Client: A proline sits in one of the target's helices, flanked by hydrophobic side chains. How should a binder meet that surface? The target is a GAF domain-containing protein from Alphaproteobacteria, possibly a single domain of it.

The target sequence is: MKKMKLNQNNRKIVNLLSDSKNFKASVFYKKLDVAIKKSVGHKLFTLMVVDNSEKYVERVYSNNKKIYPLLGTKPIPKNAWTNRVIVNKKEFLGSNFNQIKKLFFDYEVIKSLGCGSIINIPIISNKKVLGTLNILHKENYYNKKSISDVKNYAQLLAPFFIIHQMKMKKK

The starting design, an 80-residue minibinder, is: LTDEEEEAIDERAMARLRKRLGSSEEAQAIIERQDRINQIGKHRRRFIRLYLFGKNPSGALRSLILDYIEAADVLIKALQ

In silico complex, binder last:
């Protein structure tokens, strides 16, 4: 019984894949934005892809393009945040505005959006960081449980970031 | 096959490919493209197993896993 149900589910997956058409990363990113907003919560949601040399970054999604637009590649600043998240592959939690002010030069813009807590999740493949998922909300909103909840969604980004990273190399 | 066995097969195949193609720019491009295909496939297989055998994810996460599985296959085919 269990083995027969599993084979039926495999056929469903195969049929879904054979019916696939044009899939757009932006459509998936939007679905991820909505899902994380409902399950964890955020006021600001962005996705960043890191180039293979770990010297450049590009924002590939923003739920607030007016304030955080998609403007191509930029150098990665060399600071404590970069060392923690990109080099050491560790999640970052900023629980309050003072922690954000210490690490993010755009802290005034963050404050103006009503934000005072942040989570950054590195997306990792083959022991390298492909990019980050970034969510912000009001002060004292996020905690360690929030990290666990958002990480379940974050791991889905790897194939999209792998492909985007290849495009960055062509430039 | 287990994850470890599949990864070992991929690593052996990559080692053979590198030895056969050498170090030219063209060879490095082929090798890198194949490495990216293998990475996407590894993540896809992990999420297929999670969908089939894992703890019951939430409805939104389950739907995203299905979309992901489809997208990863399309991306692998586009690279080949």
């Amino acid at each position: 019984m269990k083995k027969m149900k599993l084979n039926q589910n495999n056929r469903k997956i195969v049929n879904l894949l054979s019916d696939s058409k044009n899939f757009k990363a932006s459509v998936f990113y939007k679905k991820l934005d909505v899902a994380i907003k409902k399950s964890v919560g955020h006021k600001l949601f962005t996705l960043m892809v890191v180039d293979n040399s770990e010297k450049y970054v590009e924002r590939v999604y923003s739920n607030n393009k007016k304030i955080y637009p998609l403007l191509g590649t930029k150098p990665i600043p060399k600071n404590a945040w970069t060392n923690r998240v990109i080099v050491n592959k560790k999640e970052f939690l900023g629980s309050n505005f003072n922690q954000i002010k210490k690490l993010f030069f755009d802290y005034e813009v963050i404050k103006s959006l009503g934000c005072g807590s942040i989570i950054n999740i590195p997306i990792i493949s083959n022991k390298k960081v492909l990019g980050t998922l970034n969510i912000l909300h009001k002060e004292n909103y996020y905690n360690k449980k929030s990290i666990s909840d958002v990480k379940n969604y974050a791991q889905l980004l790897a194939p999209f970031f792998i492909i985007h990273q290849m495009k960055m190399k062509k430039k | 096959l287990t994850d470890e066995e599949e990864e070992a097969i991929d690593e052996r195949a990559m080692a053979r490919l590198r030895k056969r193609l050498g170090s030219s720019e063209e060879a490095q491009a082929i090798i890198e493209r194949q490495d990216r295909i293998n990475q996407i496939g590894k993540h896809r297989r992990r999420f297929i197993r999670l969908y089939l055998f894992g703890k019951n994810p939430s409805g939104a996460l389950r739907s995203l896993i299905l979309d992901y599985i489809e997208a990863a296959d399309v991306l692998i085919k586009a690279l080949q």

Consultant: The structures and binding effects are all computed rather than measured, so they may be mistaken. That proline, Pro159, forms a hydrophobic patch with the target's Leu156, Phe160, Ile162 and Ile163. The binder's second helix runs along it beside the target's polar Ser125 and Asn126, while its third helix also reaches the target's Phe23 and Phe28. Each design is compared with the baseline, meaning the best design so far.

Client: Should I expect histidine 43 to glycine to boost binding?

Consultant: No, the prediction is a decline. His43, on the binder's second helix, hydrogen-bonds to the target's Ser125 and rests against both Ser125 and Ala158. Glycine has no side chain to do either job, and the design has no reliably predicted binding arrangement.

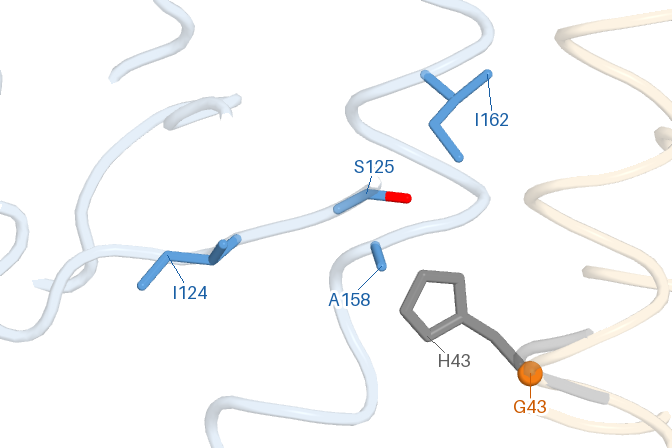
Histidine 43 to glycine, with the old side chain in gray, the new residue in orange, and the target's Ile124, Ser125, Ala158 and Ile162 in blue. Each close-up shows one of several predicted models, with close polar atoms joined by dashes; only those that persist from model to model count as bonds in the text.

Client: Relative to the baseline, is the isoleucine 69 to valine design a tighter or a looser binder?

Consultant: Neither; predicted affinity is about the same. Neither side chain keeps a contact with the target from this third-helix position, which probably explains why losing a carbon matters little.

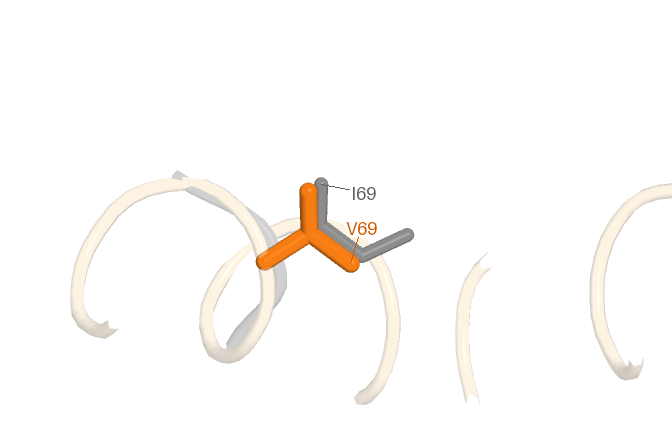
Isoleucine 69 to valine, with no target residue near enough to show.

Client: Quick check on histidine 43 to leucine: gain, loss, or wash?

Consultant: A large predicted loss. Again the binder cannot be placed on the target with confidence. Leucine supplies bulk but cannot reproduce the hydrogen bond to the target's Ser125. Together with the glycine result, this suggests that histidine's polarity or flat shape matters, beyond simply filling space.

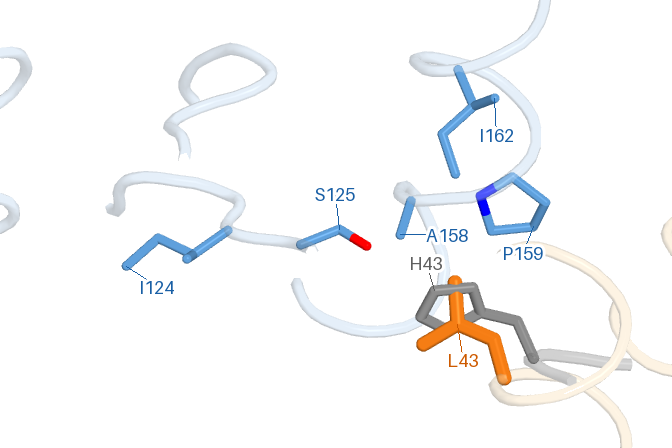
Histidine 43 to leucine, beside the target's Ser125, Ala158 and Pro159.

Client: Can alanine 27 to aspartate be regarded as beneficial for engaging the target?

Consultant: No, it is predicted to be inconsequential. This second-helix position has no lasting target contact before or after, so the new negative charge apparently finds nothing there to attract or repel.

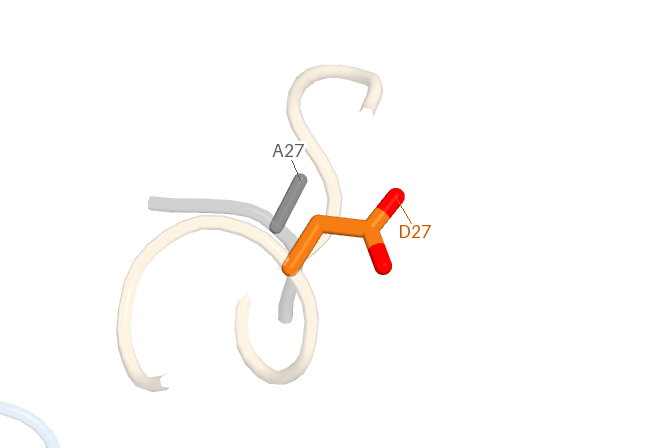
Alanine 27 to aspartate, with no target residue in close range.

Client: If the baseline acquires phenylalanine 47 to tyrosine, which way does binding move?

Consultant: Probably nowhere; the prediction stays flat. Either ring lies against the target's Gln155 and Leu156 from the second helix. Tyrosine adds a hydrogen bond to the Leu156 backbone, while the binder's Leu64 loses touch with that residue. A new hydrogen bond need not pay, since its partners must give up bonds to water.

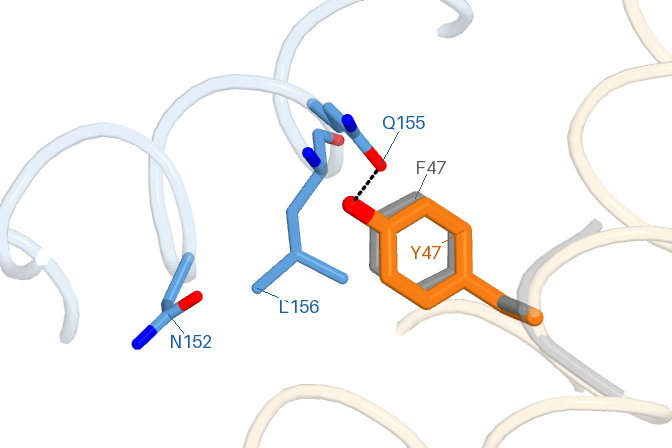
Phenylalanine 47 to tyrosine, with the target's Asn152, Gln155 and Leu156.

Client: Would alanine 71 to serine make a stronger or a weaker candidate?

Consultant: Neither; it is modelled as equivalent. The binder's Ala71, on the third helix, touches the target's Phe23 and Phe160. The more polar serine keeps only Phe160. Meanwhile the binder's Leu75 picks up Phe23, perhaps compensating, and its Leu64 loses the target's Leu156.

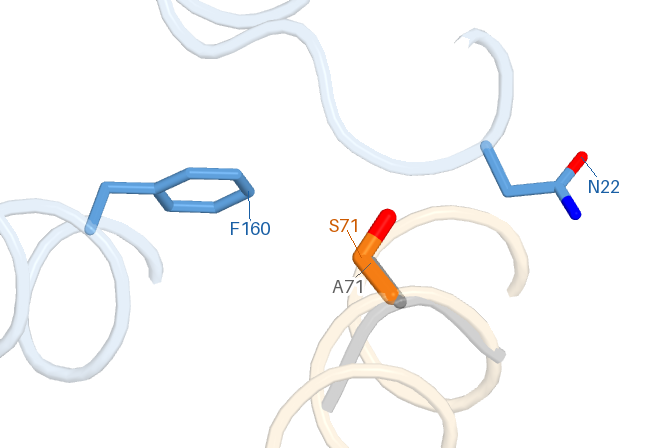
Alanine 71 to serine, near the target's Asn22 and Phe160.

Client: Should I expect leucine 75 to methionine to boost binding?

Consultant: Yes, a large boost is predicted, and this design becomes the baseline. From the third helix, both side chains nestle against the target's Pro159, Phe160 and Ile163. Methionine is longer, unbranched and more flexible, so it may fit the same patch more closely.

Elsewhere, the binder's Glu26 and Ile30 gain contacts with the target's Lys3 and Leu6 respectively, while its Leu64 loses Leu156. With the partners of position 75 unchanged, better fit is only an inference.

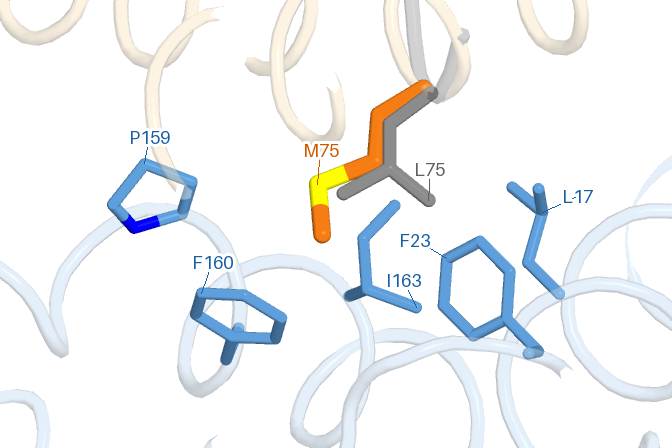
Leucine 75 to methionine, among the target's Phe23, Pro159, Phe160 and Ile163.

Client: Against that baseline, is the tyrosine 68 to alanine design tighter or looser?

Consultant: Tighter, by prediction, so the baseline now carries Ala68 with Met75. Tyrosine, on the third helix, touches the target's Phe28, Leu156 and Pro159; alanine keeps the first two. The binder's Phe47 takes over the contact with Pro159, and its Arg46 gains a hydrogen bond to the target's Gln155, though its Ile30 leaves Leu6. The bulky ring may crowd the interface, so that removing it lets the second helix settle closer.

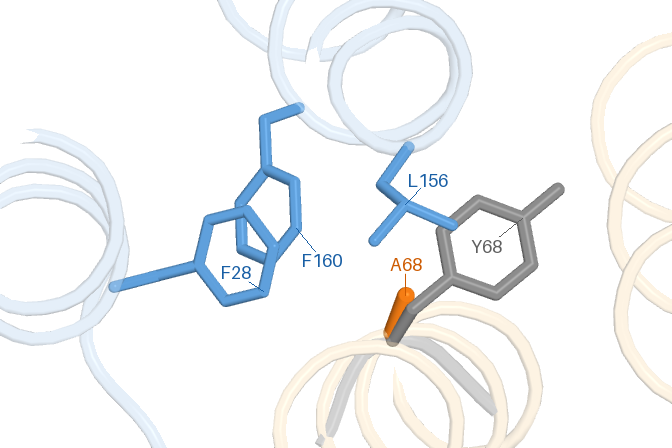
Tyrosine 68 to alanine, facing the target's Phe28, Leu156 and Phe160.

Client: And arginine 36 to alanine: gain, loss, or wash?

Consultant: A computed wash. The binder's Arg36, on the second helix, hydrogen-bonds to the target's Asn52 and Gln165 and leans on Ile162 and Met166. Alanine retains only Met166. The binder's Glu32 now touches Met166 too, and its Ala29 backbone hydrogen-bonds to the target's Asn10. Either these compensate or arginine's bonds contribute little.

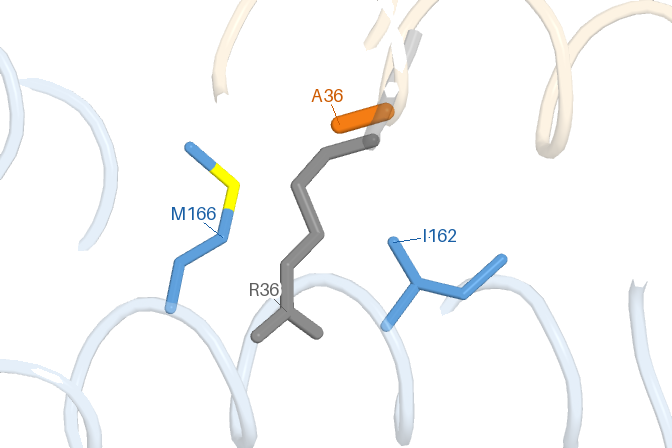
Arginine 36 to alanine, beside the target's Ile162 and Met166.

Client: Can glutamine 39 to tryptophan be counted as beneficial?

Consultant: No, its predicted effect is negligible. At this second-helix position, tryptophan preserves glutamine's hydrogen bond to the target's Ser125 and its contacts with Asn126 and Ile162, adding packing against Ser125 and Leu130.

However, the binder's His43 stops packing against Ser125. Its Arg36 also loses the bond to the target's Asn52 and trades packing on Ile162 for a hydrogen bond to that residue's backbone. The large ring seems to gain at its neighbours' expense.

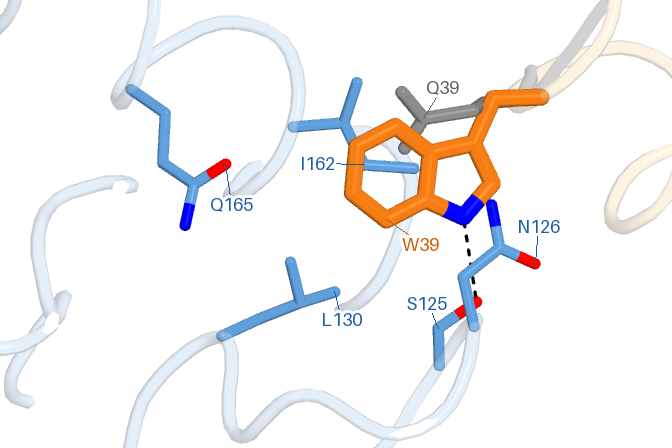
Glutamine 39 to tryptophan, with the target's Ser125, Asn126, Leu130 and Ile162.

Client: Suppose the baseline takes on arginine 33 to tyrosine. Where does binding go?

Consultant: It is expected to stay level. Arginine here, on the second helix, has no stable target partner, whereas tyrosine reaches the target's Asn10 and Met166. The binder's Ile30 regains the target's Leu6 and its Asp35 hydrogen-bonds to Asn126, but its Leu79 loses Met166. The additions may be too peripheral to outweigh that loss.

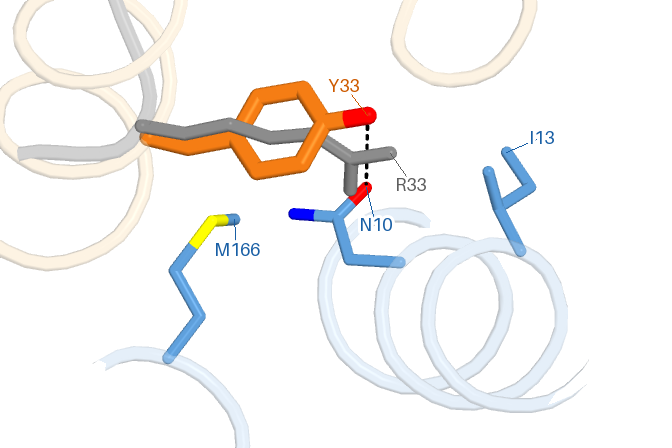
Arginine 33 to tyrosine, near the target's Asn10, Ile13 and Met166.

Client: Would glutamate 70 to arginine give a stronger or a weaker candidate?

Consultant: Neither, going by the predictions. The third-helix glutamate only grazes the target's Phe23. Arginine stretches out to hydrogen-bond with the backbone of the target's Leu16 and lie against Leu17 and Ser20. Holding such a flexible side chain still may cost about as much as those contacts return.

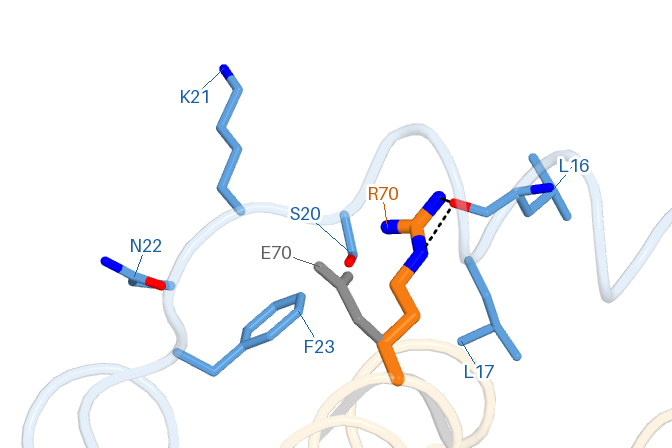
Glutamate 70 to arginine, alongside the target's Leu16, Leu17, Ser20 and Phe23.

Client: Should I expect a boost from tyrosine 51 to glutamine?

Consultant: No, expect no change. Neither residue engages the target consistently from this spot on the second helix, so the interface appears not to depend on the ring.

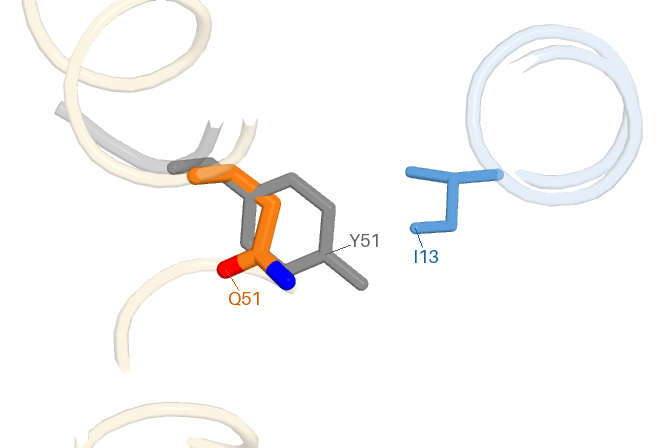
Tyrosine 51 to glutamine, shown with the target's Ile13.

Client: Is the glutamate 70 to leucine design tighter or looser than the baseline?

Consultant: Neither; modelled affinity roughly matches. Glutamate's faint contact with the target's Phe23 goes, and leucine establishes none of its own. Negative, positive and hydrophobic side chains all fare alike here, suggesting a permissive position.

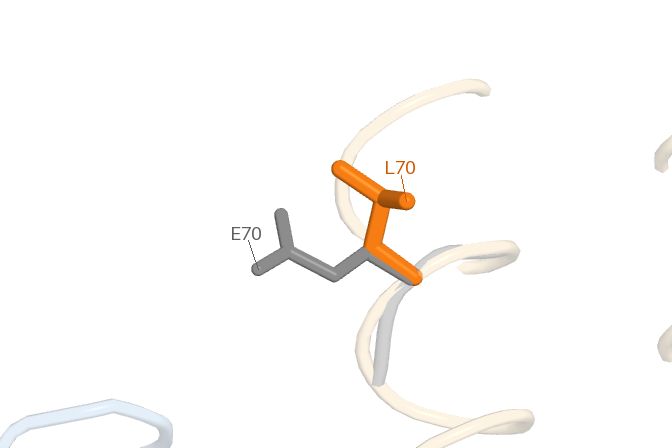
Glutamate 70 to leucine, with no target residue close enough to appear.

Client: Quick check on aspartate 35 to alanine: gain, loss, or wash?

Consultant: A predicted wash. The second-helix aspartate merely brushes the target's Asn126, so alanine, which has no regular contact, probably gives up little. The binder's Gln39 and Leu50 gain packing against the target's Ser125 and Gln155 respectively, without evident benefit.

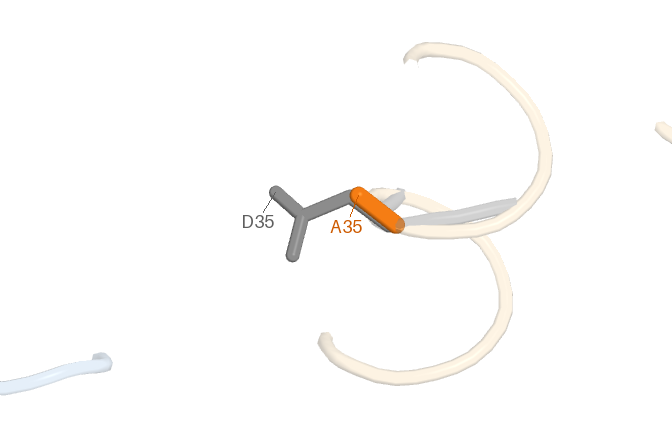
Aspartate 35 to alanine, with no target residue nearby to draw.

Client: Can arginine 36 to glutamine be regarded as beneficial?

Consultant: No, it is computed to make little difference. Glutamine still rests on the target's Ile162 and Met166 but drops the hydrogen bonds to Asn52 and Gln165, while the binder's Leu50 meets the target's Gln155. As with alanine, those bonds look dispensable.

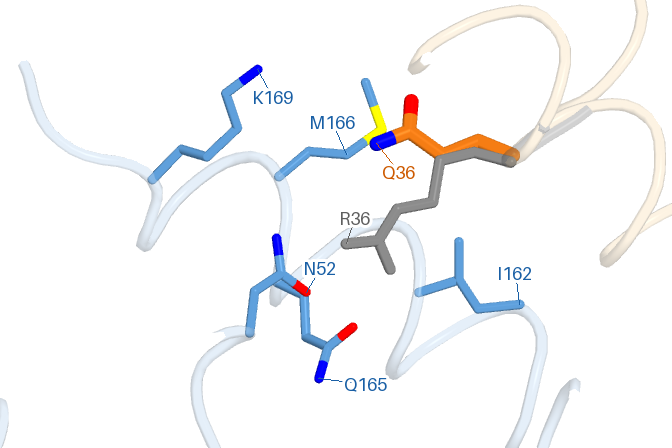
Arginine 36 to glutamine, among the target's Asn52, Ile162, Gln165 and Met166.

Client: If the baseline acquires lysine 42 to arginine, which direction does binding move?

Consultant: Upward, according to the prediction, and the replacement is kept. Both side chains hydrogen-bond from the second helix to the target's Asn126. The new contact is elsewhere: a salt bridge from Glu7, on the binder's first helix, to the target's Lys127. Arginine's broad, flat tip may hold that loop in a way that favors the bridge, though the contacts do not establish the link.

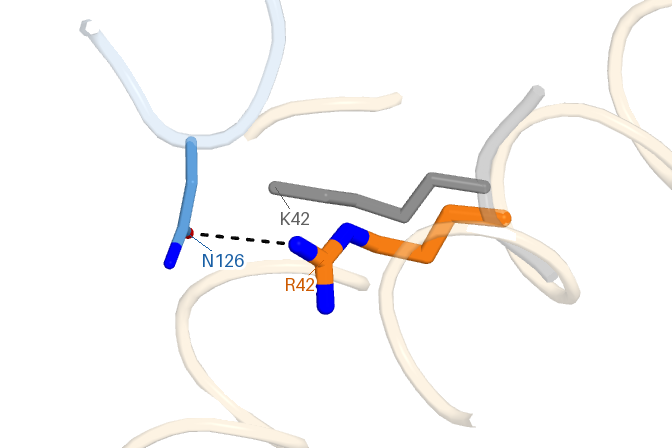
Lysine 42 to arginine, next to the target's Asn126.

Client: Which design comes out best overall?

Consultant: The one combining leucine 75 to methionine, tyrosine 68 to alanine and lysine 42 to arginine. Its predicted binding is far better than the starting design's, and its interface is modelled with confidence.

Its sequence is: LTDEEEEAIDERAMARLRKRLGSSEEAQAIIERQDRINQIGRHRRRFIRLYLFGKNPSGALRSLILDAIEAADVMIKALQ

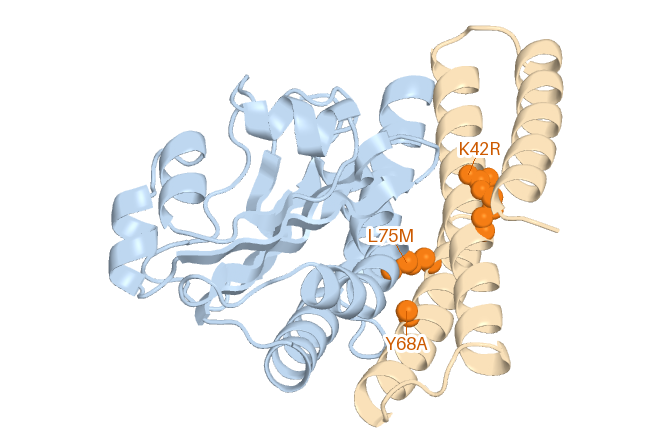
The whole final complex, with the target in pale blue, the binder in pale orange and the side chains that differ from the start as orange spheres.

Client: So what does this target want from a binder?

Consultant: The predictions favor well-fitted hydrophobic cover around the target's Pro159: flexible methionine at binder position 75, small alanine rather than tyrosine at 68, and either phenylalanine or tyrosine at 47. The binder's Ile40, Leu61 and Leu64 extend the packing, and its Asp67 pairs with the target's Lys31, although no replacement tests these.

Along the target's polar stretch from Ser125 to Lys127, they favor histidine at binder position 43 and arginine over lysine at 42, with the binder's Glu7 supplying a salt bridge. Binder positions 33, 36, 39 and 70 tolerate the replacements tried, but extra contacts there bring no predicted gain. Above all, the predictions argue against trading the binder's His43 for glycine or leucine.